Client: The target is a putative ATP-dependent zinc protease domain-containing protein: MQIFNNFPTLYDKKRADIMKHTVIGLVENVKICRRTYKARIDTGAKRCSIDKTIARKLGLGPIIKTAKVKSVHGESERPVVKTTVTIKNRTFNATFNLADRKEMSYPVLIGRNVLKHGFLIDTMKQ

The starting nanobody, numbered sequentially like the target, is: QVQLQESGGGLVQPGGSLRLSCAASGTSFLTNILGWYRQAPGKERELVASINKSSETFYAESVEGRFTISRDNVKNTLYLQMNSLKPEDTAMYYCRDFDRDSWGQGTQVTVSS

Predicted complex (target, then binder):
Amino acid sequence: MQIFNNFPTLYDKKRADIMKHTVIGLVENVKICRRTYKARIDTGAKRCSIDKTIARKLGLGPIIKTAKVKSVHGESERPVVKTTVTIKNRTFNATFNLADRKEMSYPVLIGRNVLKHGFLIDTMKQ
Amino acid sequence: QVQLQESGGGLVQPGGSLRLSCAASGTSFLTNILGWYRQAPGKERELVASINKSSETFYAESVEGRFTISRDNVKNTLYLQMNSLKPEDTAMYYCRDFDRDSWGQGTQVTVSS
Repeated sequence: MQIFNNFPTLYDKKRADIMKHTVIGLVENVKICRRTYKARIDTGAKRCSIDKTIARKLGLGPIIKTAKVKSVHGESERPVVKTTVTIKNRTFNATFNLADRKEMSYPVLIGRNVLKHGFLIDTMKQ
Repeated sequence: QVQLQESGGGLVQPGGSLRLSCAASGTSFLTNILGWYRQAPGKERELVASINKSSETFYAESVEGRFTISRDNVKNTLYLQMNSLKPEDTAMYYCRDFDRDSWGQGTQVTVSS
């Protein structure tokens, strides 16, 4: 006795996976400790980052590790904290390195440690 | 010229206790993210313990249950109580104020029989 079942096509599976994703732009409002900040969405960054002065004001910490971060200016060691972040009504307990972001466009950067959880980036959204 | 000054190190037998202190001059020590690091000869500097402004703490696995970080906001001082000391705790101990991105001069802790 032989039974044949229909499979969803590869196209149908890809469409269903896309419908499960949250669409975000290159810049989004995020909430950290009940405060809202503009954040750069950066697929090139492994870990989120937050301005160290803001981290102090929010009472983030304690420091749980020090991570080496390579940049165009060389290698640096950055303290790492864990905190919750909310973006598009989704909440994550994620790690953030602390950095001096005073001269950067945005005080918060969202990296792949958050973006890997079902986000699609629409570069036409800002 | 704000500086961090560690004190309280010394020579102690295994199983003994020491209390390290870190004094800071200047403002806002009470609101800072603070921590203790240590560096043994030939090793990288490692995080030992940290505390935030809400007094939430983190400890390295190697010291958890034996060391206690605390602060005294009136005296503007950070502490590390070290109990049940082991030879592997031998290191130069540094306090750090993460807002200043700078280090104290360190205090030596030596645990030997």

Consultant: Nothing here is measured, as every structure and every effect on binding is a computed prediction.

Client: In the first round, is binding impaired by changing the binder's S to R at position 50, N to F at 52 and D to I at 99?

Consultant: Yes, severely, according to the prediction. In the starting binder, S50 hydrogen-bonds to the backbone of target I63, N52 to the backbone of target G59 and G61, and D99 forms a salt bridge with target R56. With all three replaced, the variant has no reliable pose, so the start remains the incumbent.

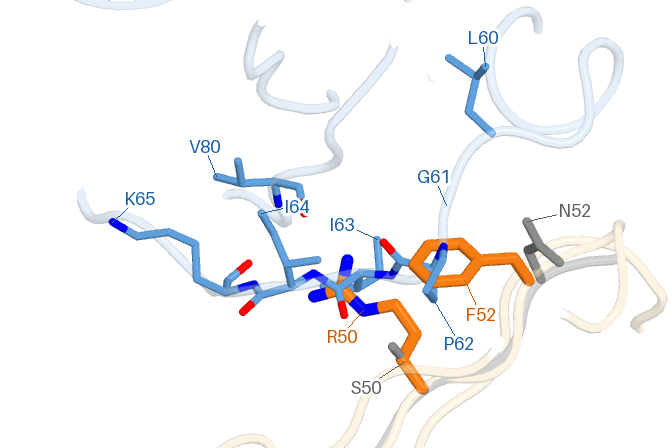
N to F at 52 and S to R at 50, overlaid on the earlier pose near target G61 and I63, with old side chains gray, new ones orange and target residues blue. In every panel, a dashed line is a polar contact in that particular model; some don't hold up in repeat predictions, and the text doesn't count them.

Client: Do S to W at position 50, I to V at 51 and T to L at 57 weaken or strengthen the association?

Consultant: They weaken the predicted association greatly. Binder I51 and T57 only graze target P62, whereas S50 sits against target I63. Tryptophan may be too bulky there, though no trustworthy pose emerges to show it.

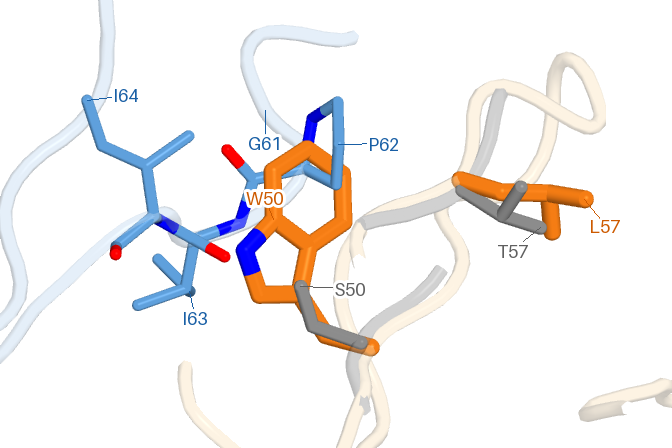
S to W at 50 and T to L at 57, overlaid on the earlier pose beside target P62 and I63.

Client: Compared with the incumbent, does binding improve with N to T at position 32, S to F at 50 and K to Y at 53?

Consultant: No, predicted binding declines sharply, and the binder cannot be placed with confidence. Phenylalanine lacks the hydroxyl of binder S50, and the hydrogen bond from binder K53 to the backbone of target K57 may go too. Binder N32 has only a glancing contact with target R56 to lose.

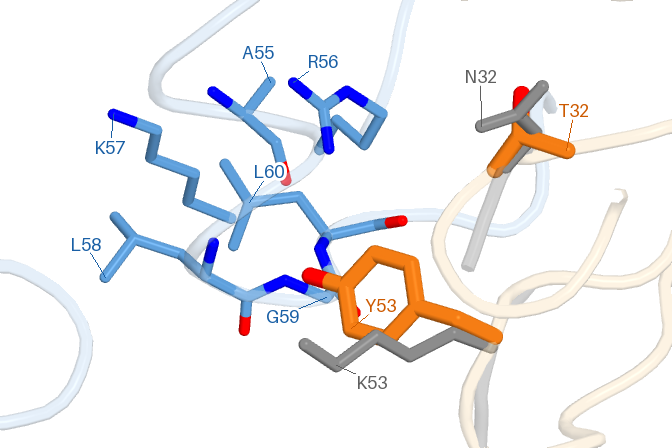
K to Y at 53 and N to T at 32, overlaid on the earlier pose near target R56, K57 and G59.

Client: Which direction does binding move with I to Q at position 51, N to K at 52 and F to Y at 58?

Consultant: Steeply downward, in the prediction. The incumbent's short N52 bonds to the target's loop backbone while its F58 rests on target P62, I63 and I64. A long lysine probably cannot reproduce those bonds, but the variant's placement is too uncertain to tell.

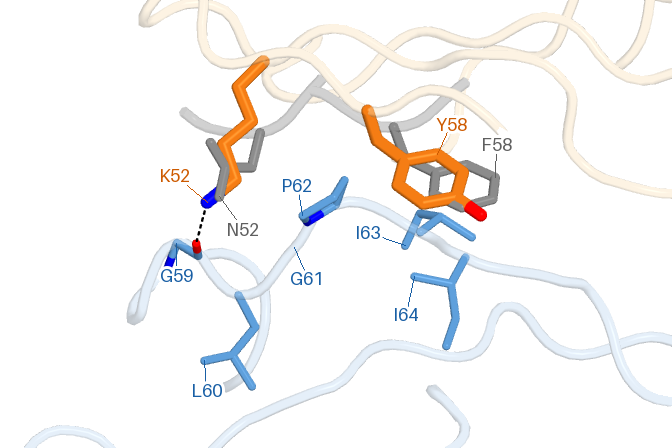
F to Y at 58 and N to K at 52, with target G59 through I64.

Client: Suppose I introduce N to K at position 32, I to G at 51 and F to Y at 98. What happens to binding?

Consultant: Predicted binding decreases. Binder Y98 keeps phenylalanine's packing against target I63 and P79, G51 still brushes target P62, and K32 loses only a faint contact with target R56. These small differences don't explain the decline.

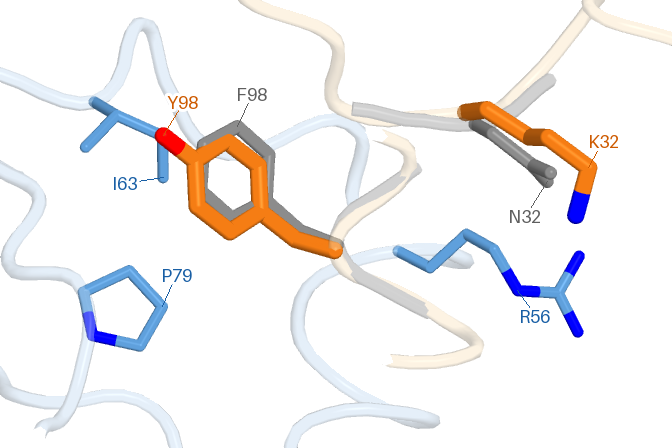
F to Y at 98 and N to K at 32, with target R56, I63 and P79.

Client: Is the variant with I to L at position 33, E to S at 56 and F to W at 58 an upgrade or a downgrade?

Consultant: An upgrade in predicted binding, and it becomes the incumbent with all three swaps. Binder L33 lies against target I63, as isoleucine does. Binder W58 covers target P62 and I64 but gives up I63, and S56 stays marginal, near target P62. Leucine and the broader ring may fit this nonpolar stretch better, though the contacts show no clear gain and no single swap can take the credit.

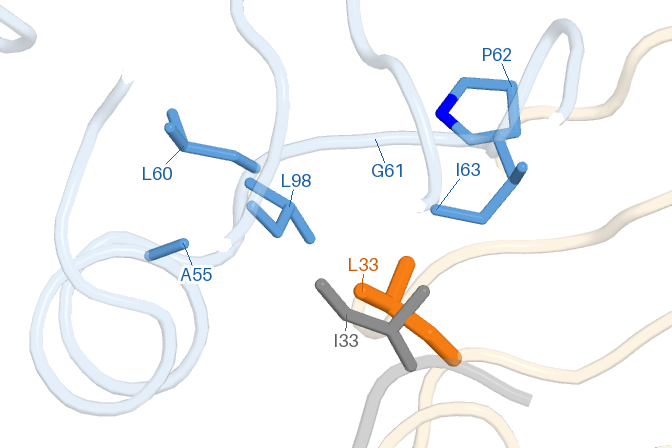
I to L at 33, with target A55, L60 through I63, and L98.

Client: Is binding impaired by N to R at position 32, L to G at 33 and D to Q at 101?

Consultant: Yes, heavily in the prediction, which gives no dependable pose. Glycine removes the side chain that binder L33 lays against target I63, a plausible cost. In the incumbent, N32 hardly reaches the target and D101 has no lasting contact.

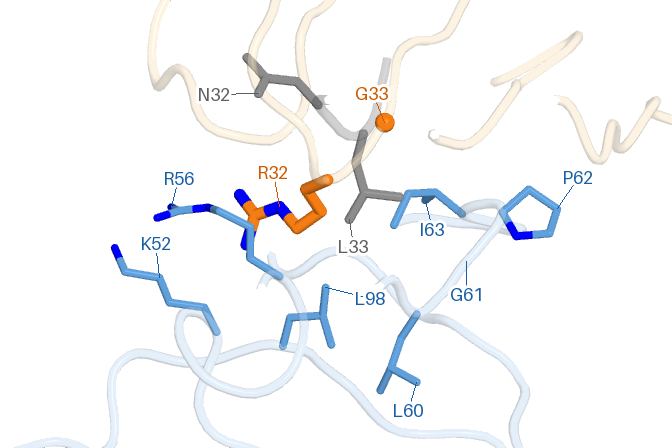
L to G at 33 and N to R at 32, with target R56, I63 and their neighbours.

Client: Do S to N at position 50, S to T at 56 and F to G at 98 weaken or strengthen the association?

Consultant: They weaken the modelled association greatly, leaving the pose unresolved. Glycine strips away the ring that binder F98 sets against target I63 and P79. Asparagine, although polar, may not match the way binder S50 meets the target backbone.

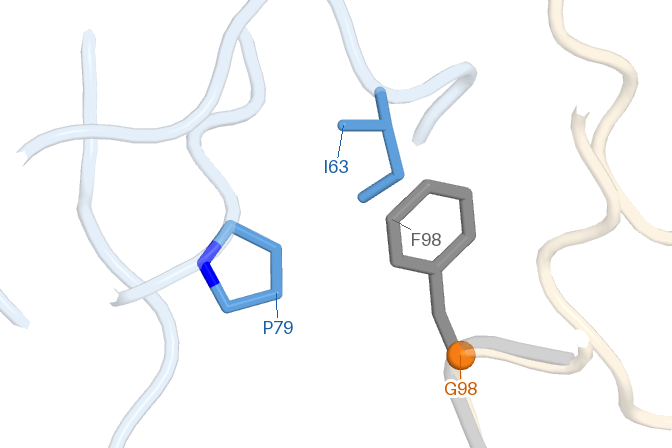
F to G at 98, overlaid on the earlier pose beside target I63 and P79.

Client: Against the incumbent, does binding improve with T to R at position 31, L to G at 33 and D to I at 99?

Consultant: No, computed binding declines. Binder G33 loses target I63, while R31, like threonine, only skims target R56. Binder I99 keeps the packing on R56 and adds a backbone hydrogen bond to target K52, and binder R96 gains a bond to the backbone of target E77. Those gains apparently fail to offset the missing leucine.

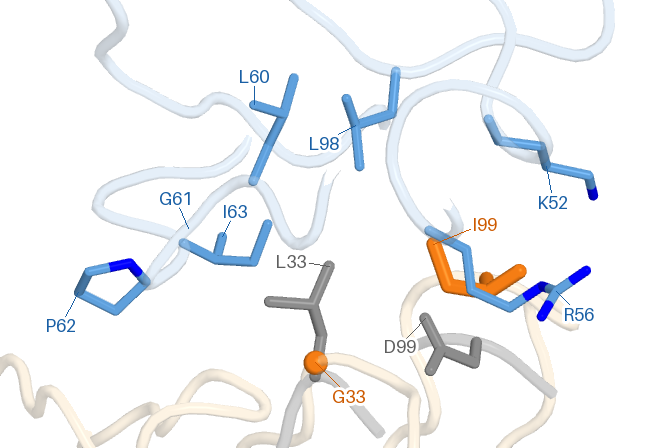
D to I at 99 and L to G at 33, with target K52, R56 and I63.

Client: Which direction does binding move with T to I at position 31, S to G at 56 and W to L at 58?

Consultant: Far downward, by the prediction, with no credible pose. Binder T31 and S56 are peripheral, so suspicion falls on position 58, where leucine offers less surface than tryptophan to cover target P62 and I64.

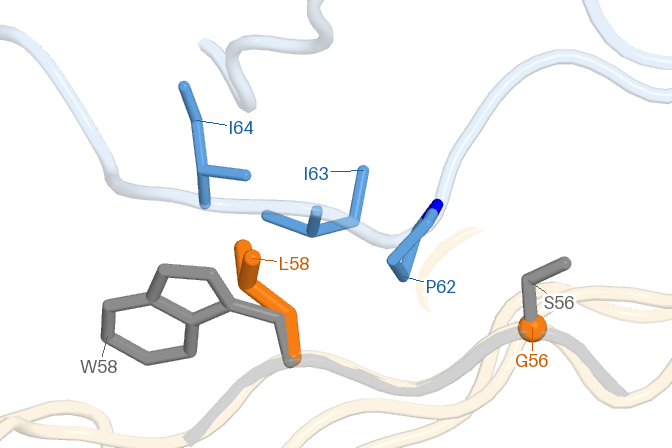
W to L at 58 and S to G at 56, overlaid on the earlier pose beside target P62, I63 and I64.

Client: Say I introduce T to S at position 31, T to Y at 57 and D to N at 99. What happens to binding?

Consultant: Expected binding decreases a great deal. Binder N99 still leans on target R56, Y57 grazes target P62, and S31 loses a faint touch on R56. Elsewhere, binder N32 gains a hydrogen bond to the backbone of target L60, and binder K53 leaves target G59. Removing a negative charge beside arginine may hurt, but the contacts don't explain so large a drop.

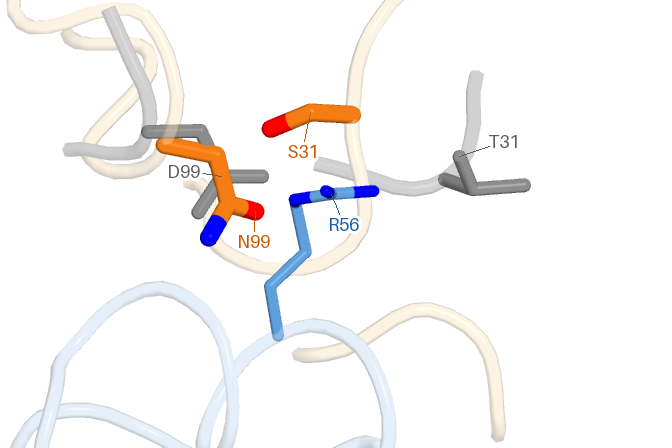
D to N at 99 and T to S at 31, with target R56.

Client: Are T to S at position 31, S to F at 50 and F to L at 98 an upgrade or a downgrade?

Consultant: A large predicted downgrade, without a reliable pose. Binder S50 and F98 both meet target I63, so losing a hydroxyl at one and an aromatic ring at the other may loosen the hold on that residue twice over.

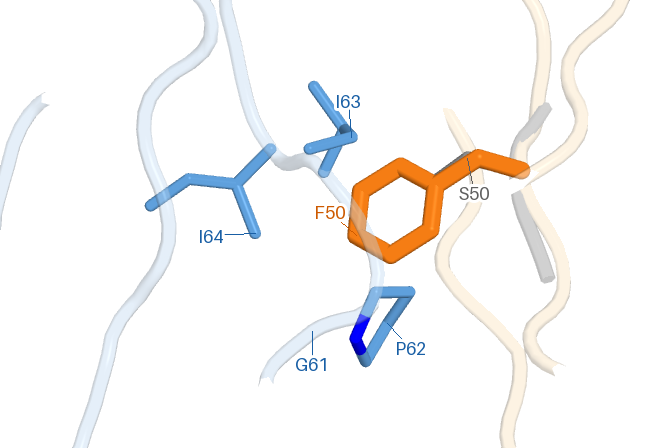
S to F at 50, overlaid on the earlier pose beside target G61 through I64.

Client: Is binding impaired by L to A at position 30, S to D at 55 and D to F at 99?

Consultant: Not at all; predicted binding is enhanced, and all three swaps pass into the new incumbent. Going into this round, binder D99 rests only on target R56, without the starting salt bridge. F99 spreads across target K52, T53 and R56, whose side-chain carbons can suit a ring despite their charged or polar ends. Binder positions 30 and 55 make no stable contact before or after, so F99 is the likeliest contributor, though it isn't tested alone.

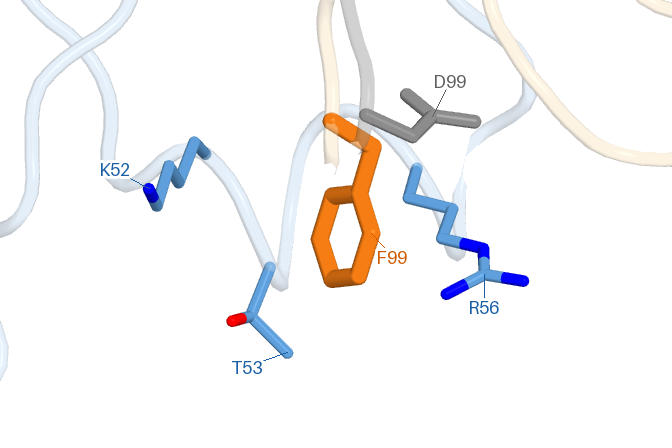
D to F at 99, with target K52, T53 and R56.

Client: Do K to R at position 53, T to W at 57 and F to W at 99 weaken or strengthen the association?

Consultant: They weaken it, as modelled. Binder R53 stays on target G59, and W57 still only brushes target P62. Binder W99 keeps target K52 and R56 but trades T53 for A55 and L98, while binder F98 gains a backbone hydrogen bond to target K52. Extra contacts need not mean a better fit, and these leave the decline unexplained.

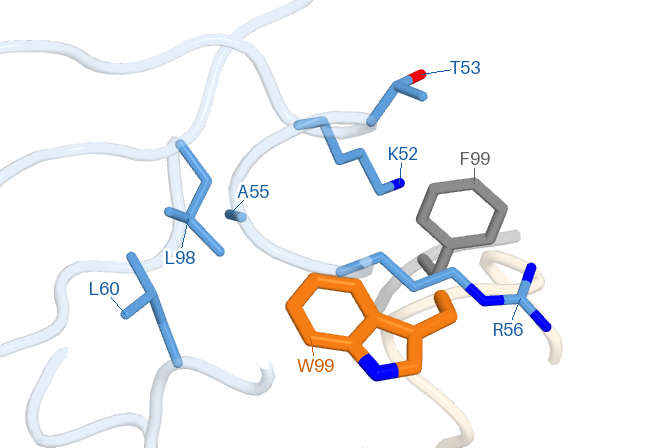
F to W at 99, with target K52, T53, A55, R56 and L98.

Client: Relative to the incumbent, does binding improve with T to Q at position 31, S to G at 50 and F to G at 99?

Consultant: No, predicted binding falls a long way, and the pose is uncertain. The glycines remove both the hydroxyl of binder S50, which faces target I63, and the ring of binder F99, which covers the target helix. They may also make the binder's loops floppier.

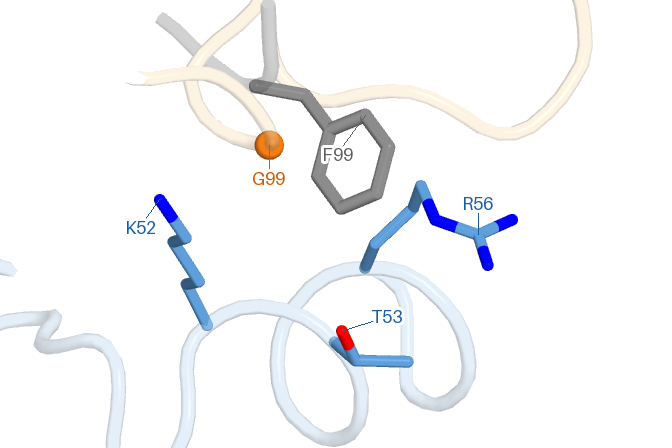
F to G at 99, with target K52, T53 and R56.

Client: Which direction does binding move with T to W at position 31, N to Y at 52 and F to I at 98?

Consultant: Sharply downward in the prediction, and the pose shifts. Binder Y52 lies along target G59 through P62, bonding to the backbone of G59 instead of G61. Binder I98 only skims target I63 and P79, and W31 finds no steady partner. Binder Y37 and S50 lose their hydrogen bonds to target T66 and I63, and binder R96 ends up near the similarly charged target K52. The new packing seems to come at the expense of existing anchors.

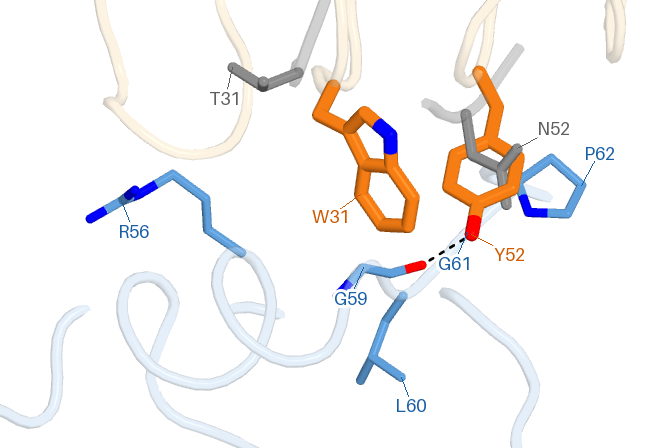
N to Y at 52 and T to W at 31, with target R56 and G59 through P62.

Client: If I introduce N to Y at position 32, L to K at 33 and T to M at 57, what happens to binding?

Consultant: Computed binding decreases drastically, with no convincing placement. In this incumbent, N32 hydrogen-bonds to target R56, which tyrosine may not manage. Lysine at 33 would also put a charge where leucine meets the nonpolar target I63.

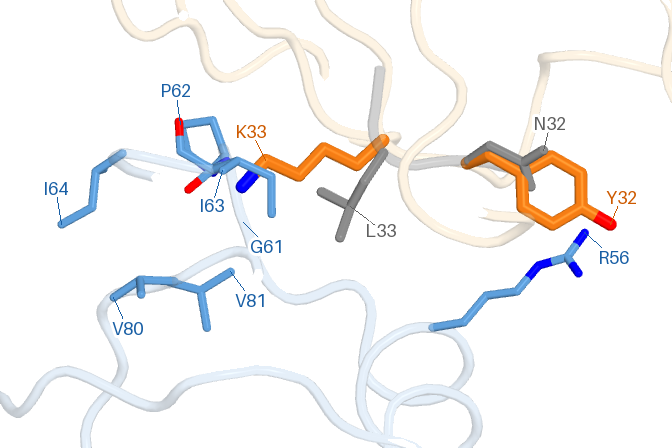
L to K at 33 and N to Y at 32, overlaid on the earlier pose near target R56 and I63.

Client: Are K to D at position 53, F to V at 98 and F to Q at 99 an upgrade or a downgrade?

Consultant: A major downgrade in predicted binding. Binder D53 scarcely reaches target G59, where lysine packs, while V98 still meets target I63 and P79. Binder Q99 keeps target R56 and bonds to the backbone of K52, but loses the packing on target K52 and T53. Less buried nonpolar surface is a plausible cause.

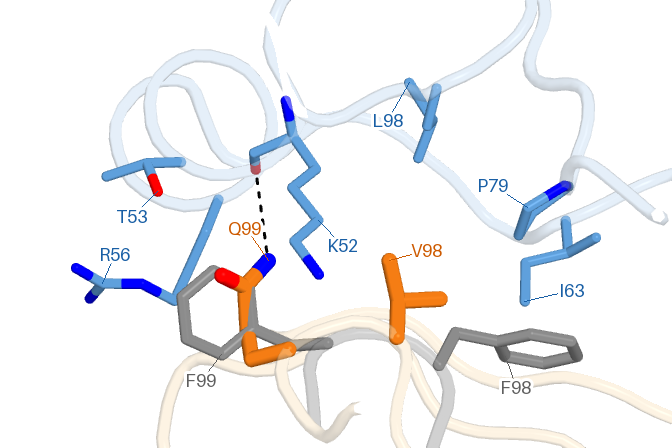
F to Q at 99 and F to V at 98, with target K52, T53, R56, I63 and P79.

Client: Is binding impaired by K to A at position 53, W to Y at 58 and F to D at 99?

Consultant: Yes, it is predicted to be impaired. Binder Y58 keeps the packing on target P62 and I64 and adds a hydrogen bond to the I64 backbone. However, binder A53 loses target G59, and D99 retreats to target R56 alone. Those losses probably outweigh the new bond.

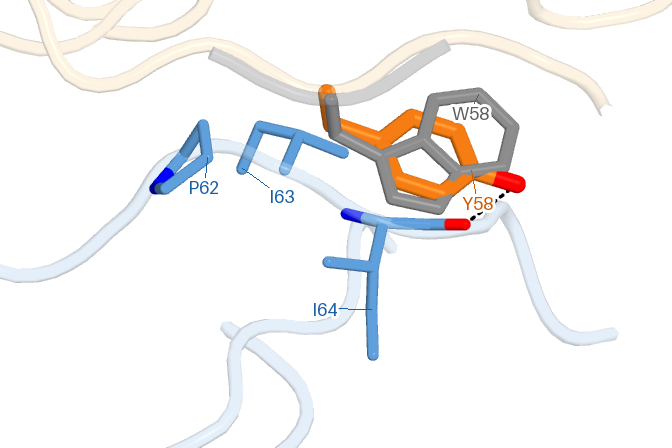
W to Y at 58, with target P62, I63 and I64.

Client: Which design comes out best overall?

Consultant: The incumbent from round thirteen, whose predicted binding is far better than the start's, with moderate confidence in the interface. It carries L to A at position 30, I to L at 33, S to D at 55, E to S at 56, F to W at 58 and D to F at 99.

Its sequence is: QVQLQESGGGLVQPGGSLRLSCAASGTSFATNLLGWYRQAPGKERELVASINKSDSTWYAESVEGRFTISRDNVKNTLYLQMNSLKPEDTAMYYCRDFFRDSWGQGTQVTVSS

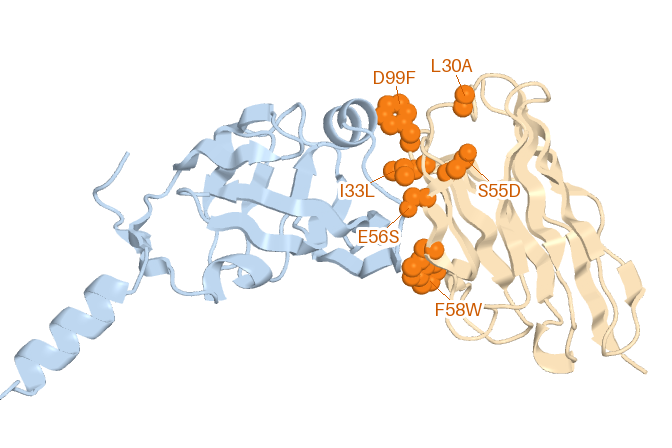
The whole final complex, with the target pale blue, the binder pale orange and side chains that differ from the start as orange spheres.

Client: What does this target want from a binder?

Consultant: The predictions favor nonpolar cover around target I63: binder L33 on I63, framework L47 on I63 and I64, W58 on P62 and I64, and F98 on I63 and P79. On the target helix at K52, T53 and R56, they favor phenylalanine at binder position 99.

They also favor small polar side chains against the target's loop backbone, with binder S50 bonding to I63 and N52 to G61. Around these, binder N32 and Y37 hydrogen-bond to target R56 and T66, and the long binder K53 rests on target G59.

They disfavor replacing binder S50, since every such variant lacks a reliable pose. They also argue against larger residues at binder position 52, glycine or lysine at 33, and nonaromatic residues at 58, 98 or 99. Because the swaps always come in groups, each of these preferences is an inference.